# Minibinder against deoxyribonuclease II: working through the substitutions

The target is deoxyribonuclease II from Otophysi (the chain shown may be only one domain of it).

Target sequence: MYNCSVPVAFRPDIAVMAQICDGKTPVLKNRKSLQKLKSVGGQTFFSFAKSHNYVDDIYTGWVAQALGTDLLVESWLHQAHRLPSNCSLPRHVMNINRVCLPGPQMFRSYEDHSKWCVSYAFKDQWTCLGDLNRDGGQADRGGGLICSQNAIIYKAFRQAMAGYYHC

Starting minibinder, 78 residues: SKYGFFGSAASLQGRVDAALIHGGLEPKPDFKFDDKMSAEEAKKLLEKAIAFYSKRAKTEEQRAAVELLRAALQLMNS

Backbone model:
């Protein structure tokens, strides 16, 4: 077994090594699913789903690049193997470090491991909700994001971002 | 599904809570998911949550939060 503690996001070539360390065949791109969905109200959503066989940070390795936008990502920051902001690819992924919510009750529920991201540029209007942290130890977790360009959703999430780690 | 959209109750709960909180709606303990539930039970509970919040959503932000819950239900059905 190889040492698999090296953060994937800092070294794109290490994504292949992380897959090898898990004893998996390097078939990263064949274990992804992108689907367009419509809600009952006619709102369009995009589902990004990955299996455990896609070994990479979903935000850096896929969603930011596919959407063509830089992302501000909220994931629980106090994990030991947290990935730092990654600015090595054409679209950047930056960790949110401060969130401002309307009250103590809302903030307490929020700290139960909410995972989301918003586009950095206001013009892009992307919001994604998911279940994956930016964490090197979780690169092989299955999971996904539901993404929307709905302006009301974007405003609600983007305005909660109060600070982030720059490139 | 092979791509595991909702792999656990905690995964579904996190999405539901984030949608509600950012939309200005309070999560209720009545709509707590757990891994003892079958997929069908979880879908029915999410349907109940959607009905509850739909009746109470007054602002555009609150209605948008409900739309995020409907999107999650649609993914459970796919």
């Amino acid at each position: 077994m190889y040492n698999c503690s090296v953060p994937v996001a800092f070294r794109p070539d290490i994504a292949v090594m992380a897959q090898i360390c898990d004893g998996k065949t390097p078939v990263l791109k064949n274990r992804k699913s992108l689907q367009k969905l419509k809600s009952v109200g006619g709102q369009t959503f995009f589902s990004f789903a990955k299996s455990h066989n896609y070994v990479d940070d979903i935000y850096t390795g896929w969603v930011a690049q596919a959407l063509g936008t830089d992302l501000l990502v909220e994931s629980w920051l106090h994990q030991a193997h947290r990935l730092p902001s990654n600015c090595s690819l054409p679209r950047h992924v930056m960790n949110i470090n401060r969130v401002c919510l309307p009250g103590p009750q809302m903030f307490r529920s929020y700290e139960d491991h909410s995972k989301w991201c918003v586009s950095y540029a206001f013009k892009d209007q992307w919001t994604c909700l998911g279940d994956l942290n930016r964490d090197g130890g979780q690169a092989d977790r299955g999971g996904g994001l539901i993404c929307s360009q709905n302006a009301i959703i974007y405003k609600a999430f983007r305005q909660a971002m109060a600070g982030y780690y720059h490139c | 599904s092979k791509y595991g959209f909702f792999g656990s109750a905690a995964s579904l709960q996190g999405r539901v809570d984030a949608a509600l909180i950012h939309g200005g709606l309070e999560p209720k303990p009545d709509f707590k998911f757990d891994d003892k539930m079958s997929a069908e039970e979880a879908k029915k509970l999410l349907e109940k949550a959607i009905a509850f919040y739909s009746k109470r959503a007054k602002t555009e932000e609150q209605r948008a939060a409900v739309e995020l819950l409907r999107a999650a239900l649609q993914l459970m059905n796919s």

Every structure and every binding outcome below is computed from a modelled interface, and none of it has been measured.

## 1. Leu25Pro

With Leu25Pro, the predicted affinity of the binder for the target falls sharply. Leu25 sits in a binder loop and makes only a slight contact with target Met106. The proline mutant gives no pose that can be trusted, so there are no new contacts to read. One possible reason is proline's rigid backbone, which may not suit this loop. The starting design remains the baseline.

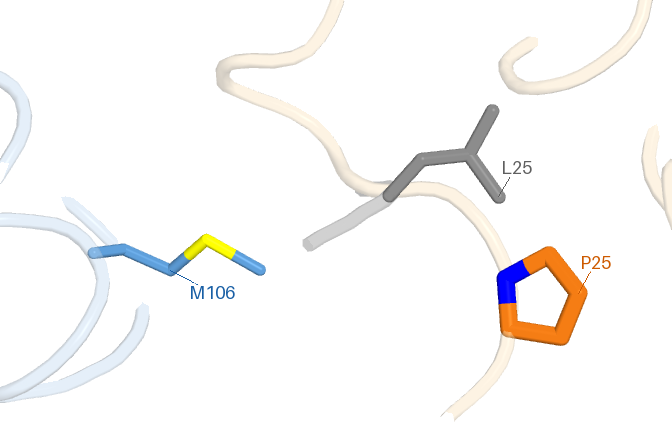
Close-up of Leu25Pro laid onto the earlier design's pose, with the old side chain in gray, the new one in orange and target Met106 in blue. These views use one predicted model apiece and draw its polar contacts as dashes; some don't hold up in repeat predictions, and the text doesn't count them.

## 2. Glu60Val

With Glu60Val introduced, the affinity of the binder for the target is predicted to drop a long way. Glu60 is on the binder's third helix, where it lies against target Ile152. Valine might look like the better partner for an isoleucine, but the model finds no dependable pose for this mutant. The contacts can't say why; it seems that matching greasy with greasy is not enough here. The baseline is unchanged.

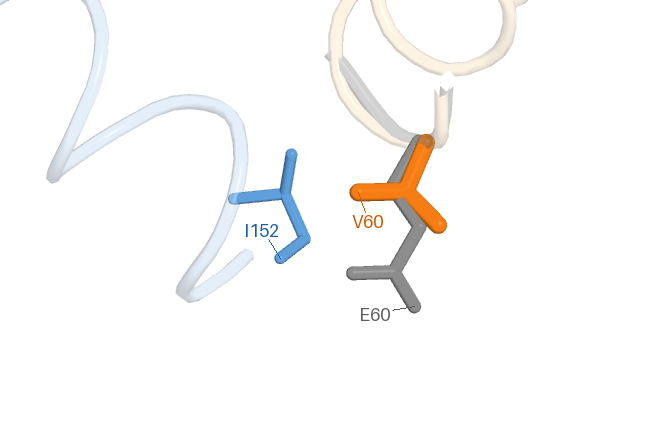
Close-up of Glu60Val laid onto the earlier design's pose, with target Ile152 drawn.

## 3. Gly4Tyr

Our model suggests that Gly4Tyr enhances recognition of the target, by a clear margin. Gly4, in the binder's N-terminal loop, has no lasting contact with the target. Tyr4 lightly touches target Ala49, Lys50, Gly142 and Gly143. The pose also shifts: binder His22 now packs against target Leu101, while binder Arg15 no longer packs on target Asp131 (their salt bridge stays) and binder Ile21 leaves target Met106. A likely reason is that a large aromatic ring offers surface where glycine has none. Gly4Tyr is carried forward as the new baseline.

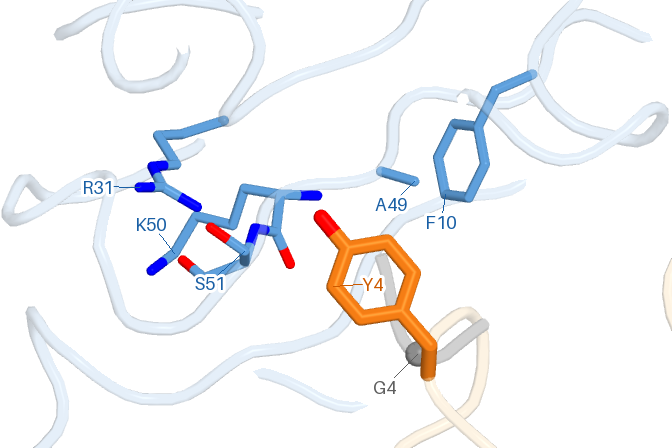
Close-up of Gly4Tyr, with target Phe10, Arg31, Ala49, Lys50 and Ser51 drawn.

## 4. Arg15Lys

With Arg15Lys in place, predicted binding stays about level. Arg15 is on the binder's first helix. It packs on target Gly130, forms a salt bridge with target Asp131 and hydrogen-bonds to the backbone of target Gly144. Lys15 keeps the salt bridge and the Gly130 contact, loses the hydrogen bond, and adds packing on target Ile146. The new packing may offset the lost bond. The baseline keeps its arginine.

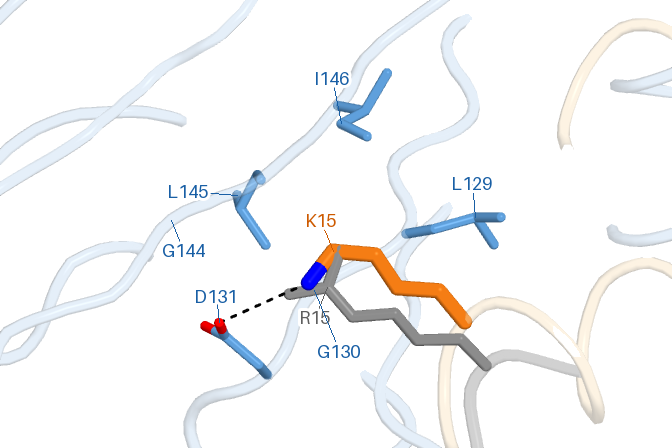
Close-up of Arg15Lys, with target Leu129, Gly130, Asp131, Gly144, Leu145 and Ile146 drawn.

## 5. Gly7Ala

Verdict for Gly7Ala: a predicted gain of affinity, and a clear one. Gly7 is in the N-terminal loop and only grazes target Asp131. With alanine there, the binder's own backbone at position 7 hydrogen-bonds to Asp131, and the residue packs against it. The pose shifts a little as well. The extra methyl group probably helps by filling space beside Asp131. Gly7Ala joins Gly4Tyr in the baseline.

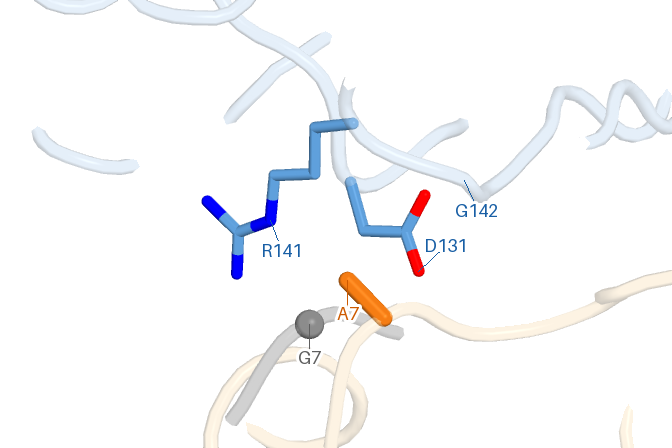
Close-up of Gly7Ala, with target Asp131, Arg141 and Gly142 drawn.

## 6. Ser11Asp

Predicted binding strength for the Ser11Asp variant seems lower than for the baseline. Ser11, on the first helix, hydrogen-bonds to target Asp131 and packs on it. Asp11 still packs there, but now sets one negative charge beside another. It does gain a salt bridge with target Arg141, and binder Arg15 picks up packing on target Leu129 and a hydrogen bond to its backbone. Repulsion between the two acids probably outweighs those gains. Serine stays.

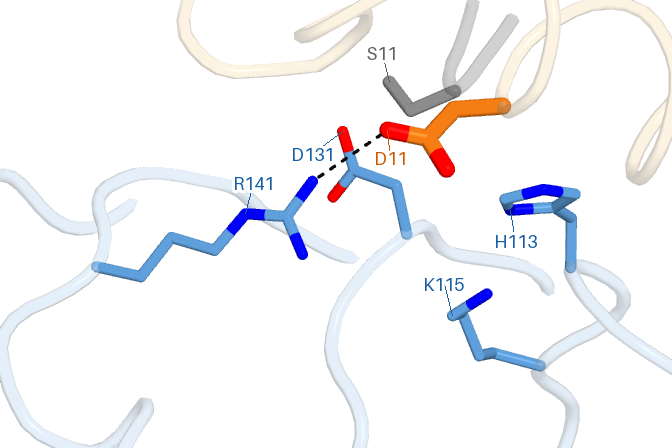
Close-up of Ser11Asp, with target His113, Lys115, Asp131 and Arg141 drawn.

## 7. Gly14Ala

With Gly14Ala, the affinity of the binder for the target is predicted to fall by a large amount. Gly14 is on the first helix and just brushes target Ser114. Alanine has no steady contact at all, and elsewhere binder His22 loses its hydrogen bond to the backbone of target Ala156. Even one added methyl may be too much bulk at this point. Glycine stays in the baseline.

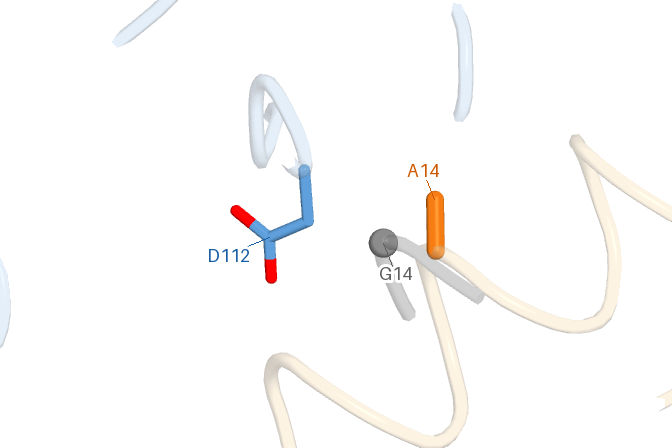
Close-up of Gly14Ala, with target Asp112 drawn.

## 8. Asp35Phe

With Asp35Phe introduced, the affinity of the binder for the target is expected to slip, plainly but not drastically. Asp35 is in a loop with no steady contact to the target, and Phe35 has none either. The contacts therefore don't explain the result. The aspartate is kept.

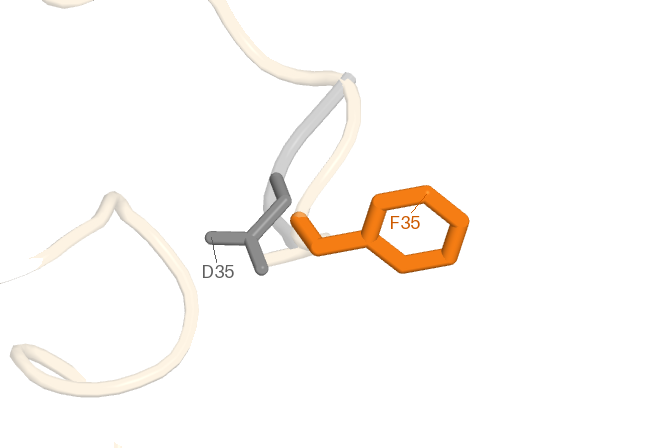
Close-up of Asp35Phe, where no target residue is close enough to be drawn.

## 9. Glu67Tyr

Our model suggests that Glu67Tyr hinders recognition of the target, and severely. Glu67, on the third helix, hydrogen-bonds to target Ser39 and packs on target Gln43. Tyr67 swaps this for a hydrogen bond to Gln43 while still packing on it. The pose moves, and the effects spread. Binder His22 trades its bond to the Ala156 backbone for one to target Trp116, binder Phe5 leaves target Ala49, and binder Glu61 leaves target Ile152, though binder Gln74 now packs on Ser39. The bulkier ring may simply fit poorly here. The baseline holds on to Glu67.

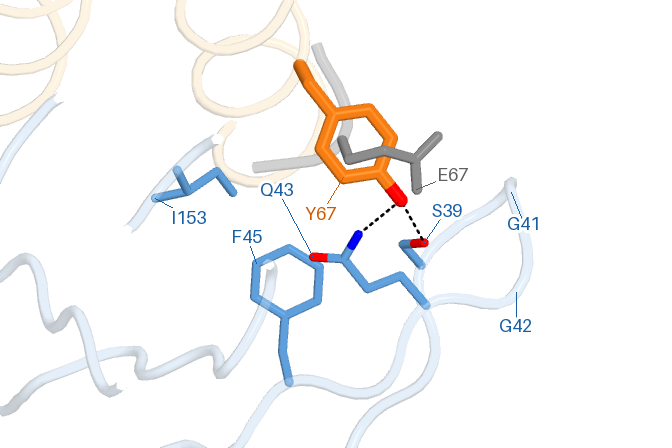
Close-up of Glu67Tyr, with target Ser39, Gly41, Gly42, Gln43, Phe45 and Ile153 drawn.

## 10. Tyr4Trp

With Tyr4Trp in place, predicted binding stays roughly level. In the current baseline Tyr4 packs on target Gly142. Trp4 packs on target Ser51 instead, and the pose shifts with it. Both are large aromatic residues, which may be why one does about as well as the other. Tyrosine remains.

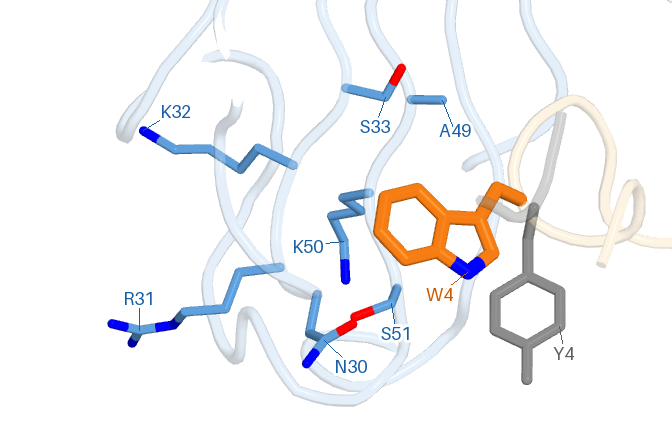
Close-up of Tyr4Trp, with target Asn30, Arg31, Lys32, Ser33, Ala49, Lys50 and Ser51 drawn.

## 11. Glu60Gln

Verdict for Glu60Gln: no real change in predicted affinity. This returns to the third-helix position facing target Ile152, and glutamine packs on that isoleucine just as glutamate does. The two side chains are close in size and both are polar, so the negative charge itself seems to matter little. The baseline keeps Glu60.

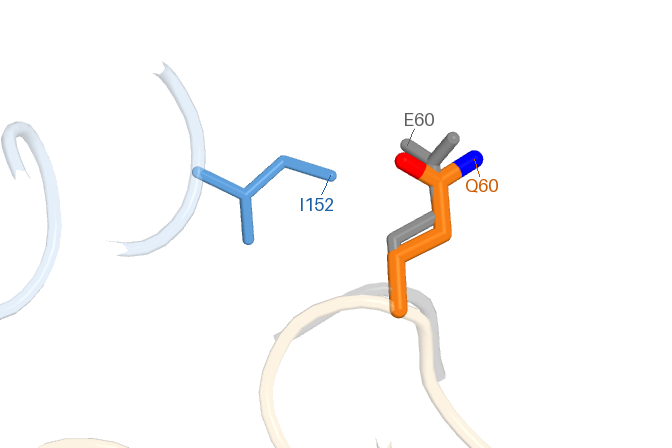
Close-up of Glu60Gln, with target Ile152 drawn.

## 12. Arg15Asn

Predicted binding strength for the Arg15Asn variant seems lower than for the baseline. Arg15 still has its salt bridge with target Asp131, its hydrogen bond to the Gly144 backbone and its packing on Gly130. Asn15 has only faint contact with target Leu129, Gly130, Asp131 and Ile146. The pose shifts: binder Phe5 gains packing on target Gly144, Leu145 and Ile146, while binder His22 loses its bond to the Ala156 backbone. Asparagine is probably too short to replace what arginine does. Arg15 stays.

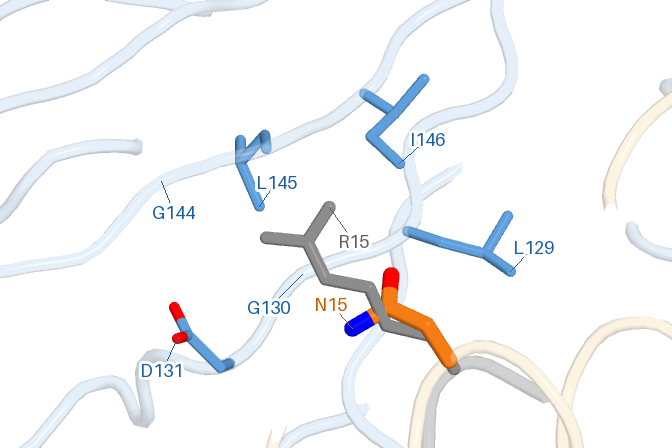
Close-up of Arg15Asn, with target Leu129, Gly130, Asp131, Gly144, Leu145 and Ile146 drawn.

## 13. Ala7Gln

With Ala7Gln, the affinity of the binder for the target is predicted to stay about where it was. Ala7 packs on target Asp131 and hydrogen-bonds to it through the binder backbone. Gln7 keeps both, and its side chain adds hydrogen bonds to the backbone of Asp131 and to target Arg141. On paper that is a richer set of contacts, but it brings no predicted benefit. Perhaps water serves those polar groups nearly as well. Alanine is retained.

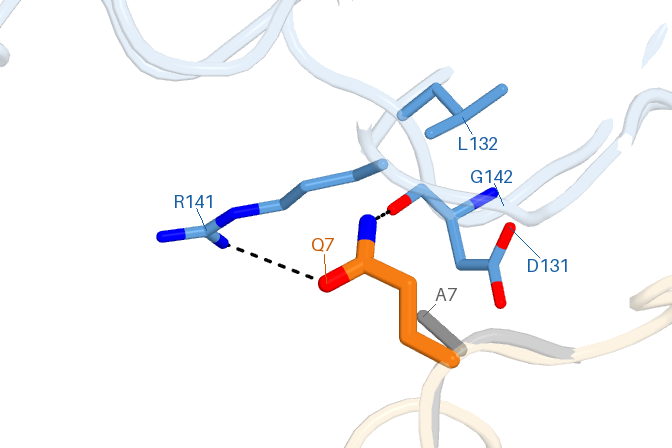
Close-up of Ala7Gln, with target Asp131, Leu132, Arg141 and Gly142 drawn.

## 14. Glu61Phe

With Glu61Phe introduced, the affinity of the binder for the target is predicted to fall steeply. Glu61, on the third helix, packs on target Ile152. Phe61 covers more, reaching target Lys155 and Ala156 as well. But the pose shifts, and binder Leu68 loses its contact with target Phe157, while binder Tyr4 gains one with target Lys50. The ring's bulk may disturb the packing around it. Glu61 stays in the baseline.

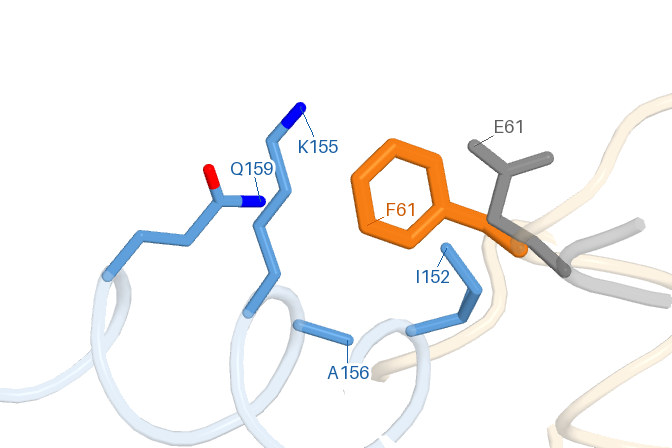
Close-up of Glu61Phe, with target Ile152, Lys155, Ala156 and Gln159 drawn.

## 15. Ala64Lys

Our model suggests that Ala64Lys strongly hinders recognition of the target. Ala64 is a small residue on the third helix, packed on target Ile152. The lysine mutant has no pose worth trusting, so its contacts can't be described. A long, charged side chain is likely a poor match for that hydrophobic isoleucine. The baseline is unchanged.

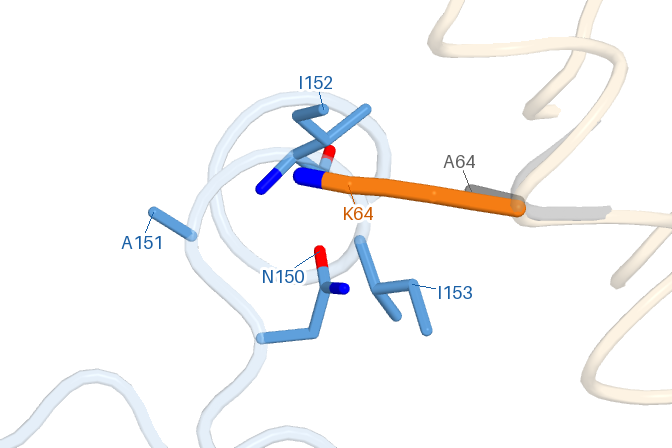
Close-up of Ala64Lys laid onto the earlier design's pose, with target Asn150, Ala151, Ile152 and Ile153 drawn.

## 16. Ser11Glu

With Ser11Glu in place, predicted binding falls, by a plain margin. Ser11 hydrogen-bonds to target Asp131 and packs on it. Glu11 keeps the packing, loses that bond, and forms a salt bridge with target Arg141. With the shifted pose, binder Ala10 packs on target His113, binder Asp17 hydrogen-bonds to target Ser109, and binder Ala18 packs on target Tyr110. As with aspartate here, a negative charge next to Asp131 is the likely problem. Serine stays.

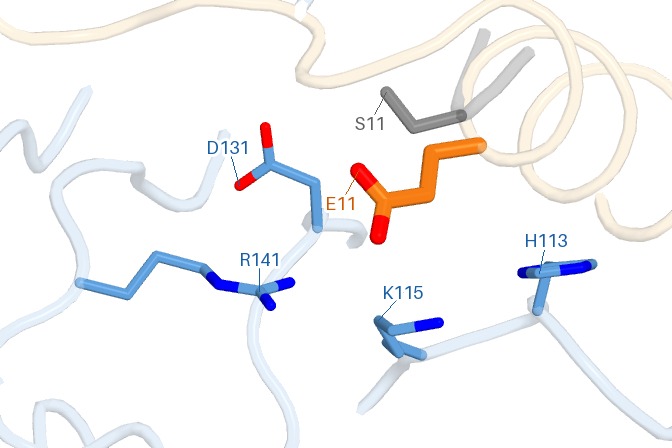
Close-up of Ser11Glu, with target His113, Lys115, Asp131 and Arg141 drawn.

## 17. Arg15Phe

Verdict for Arg15Phe: a clear gain in predicted affinity. The salt bridge to target Asp131 and the hydrogen bond to the Gly144 backbone both go. In return, Phe15 packs on target Leu129, Gly130 and Ile146. The pose shifts, taking binder Phe5 off target Ala49 and onto Gly144, Leu145 and Ile146, and binder Ser11 loses its hydrogen bond to Asp131. The Phe5 move also appears with Arg15Asn, which does worse, so it can't be the whole story. More likely, the aromatic ring suits the hydrophobic Leu129 and Ile146. Arg15Phe enters the baseline.

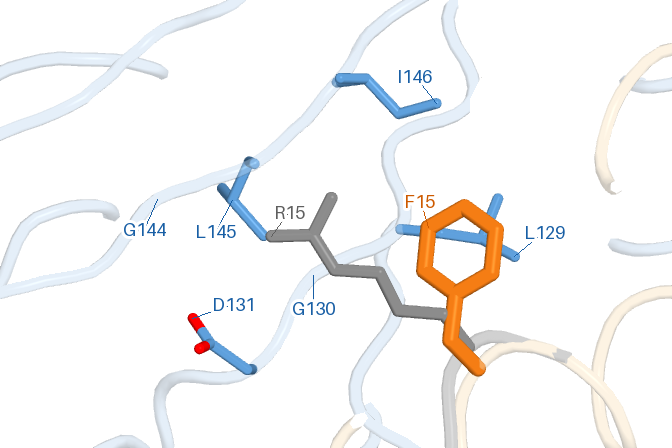
Close-up of Arg15Phe, with target Leu129, Gly130, Asp131, Gly144, Leu145 and Ile146 drawn.

## Where it ends up

The best design carries Gly4Tyr + Gly7Ala + Arg15Phe, and is predicted to bind far better than the starting one.

Final sequence: SKYYFFASAASLQGFVDAALIHGGLEPKPDFKFDDKMSAEEAKKLLEKAIAFYSKRAKTEEQRAAVELLRAALQLMNS

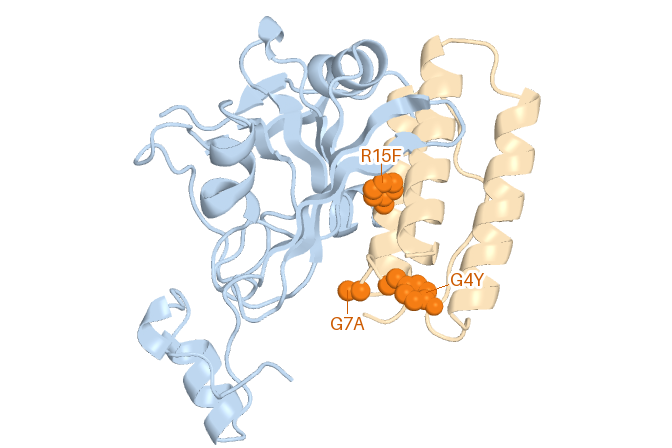
The whole final complex, with the target in pale blue, the binder in pale orange and the side chains that differ from the start as orange spheres.

## What this target wants from a binder

The predictions favor hydrophobic contact at the first helix. Position 15 does best with an aromatic ring against target Leu129 and Ile146; lysine matches arginine, while short, polar asparagine loses out. Nearby, Ile21 packs on target Leu101, Phe107 and Tyr110, and His22 combines packing with hydrogen bonds to Tyr110 and the Ala156 backbone. Neither was varied, so their importance is inferred from contacts alone.

In the N-terminal loop, a large aromatic is favored at position 4, and alanine improves on glycine at position 7, with glutamine no better than alanine. Position 11 should stay free of negative charge, since both acids tried beside target Asp131 do worse. Position 14 is best left as glycine.

On the third helix, Leu68, Ala71 and Leu75 cover hydrophobic target residues such as Phe45, Ile153, Leu37 and Ile146, and look worth keeping, though they too are untested. Around target Ile152, caution pays: position 60 accepts glutamate or glutamine but not valine, position 61 does badly with phenylalanine, and position 64 does badly with lysine. Glu67, bonded to target Ser39, is predicted to be much better than tyrosine.

Finally, leave proline out of position 25 and phenylalanine out of position 35, even though neither site has much contact with the target. Extra contacts alone are a poor guide here: several mutants gain some and are still predicted to bind worse.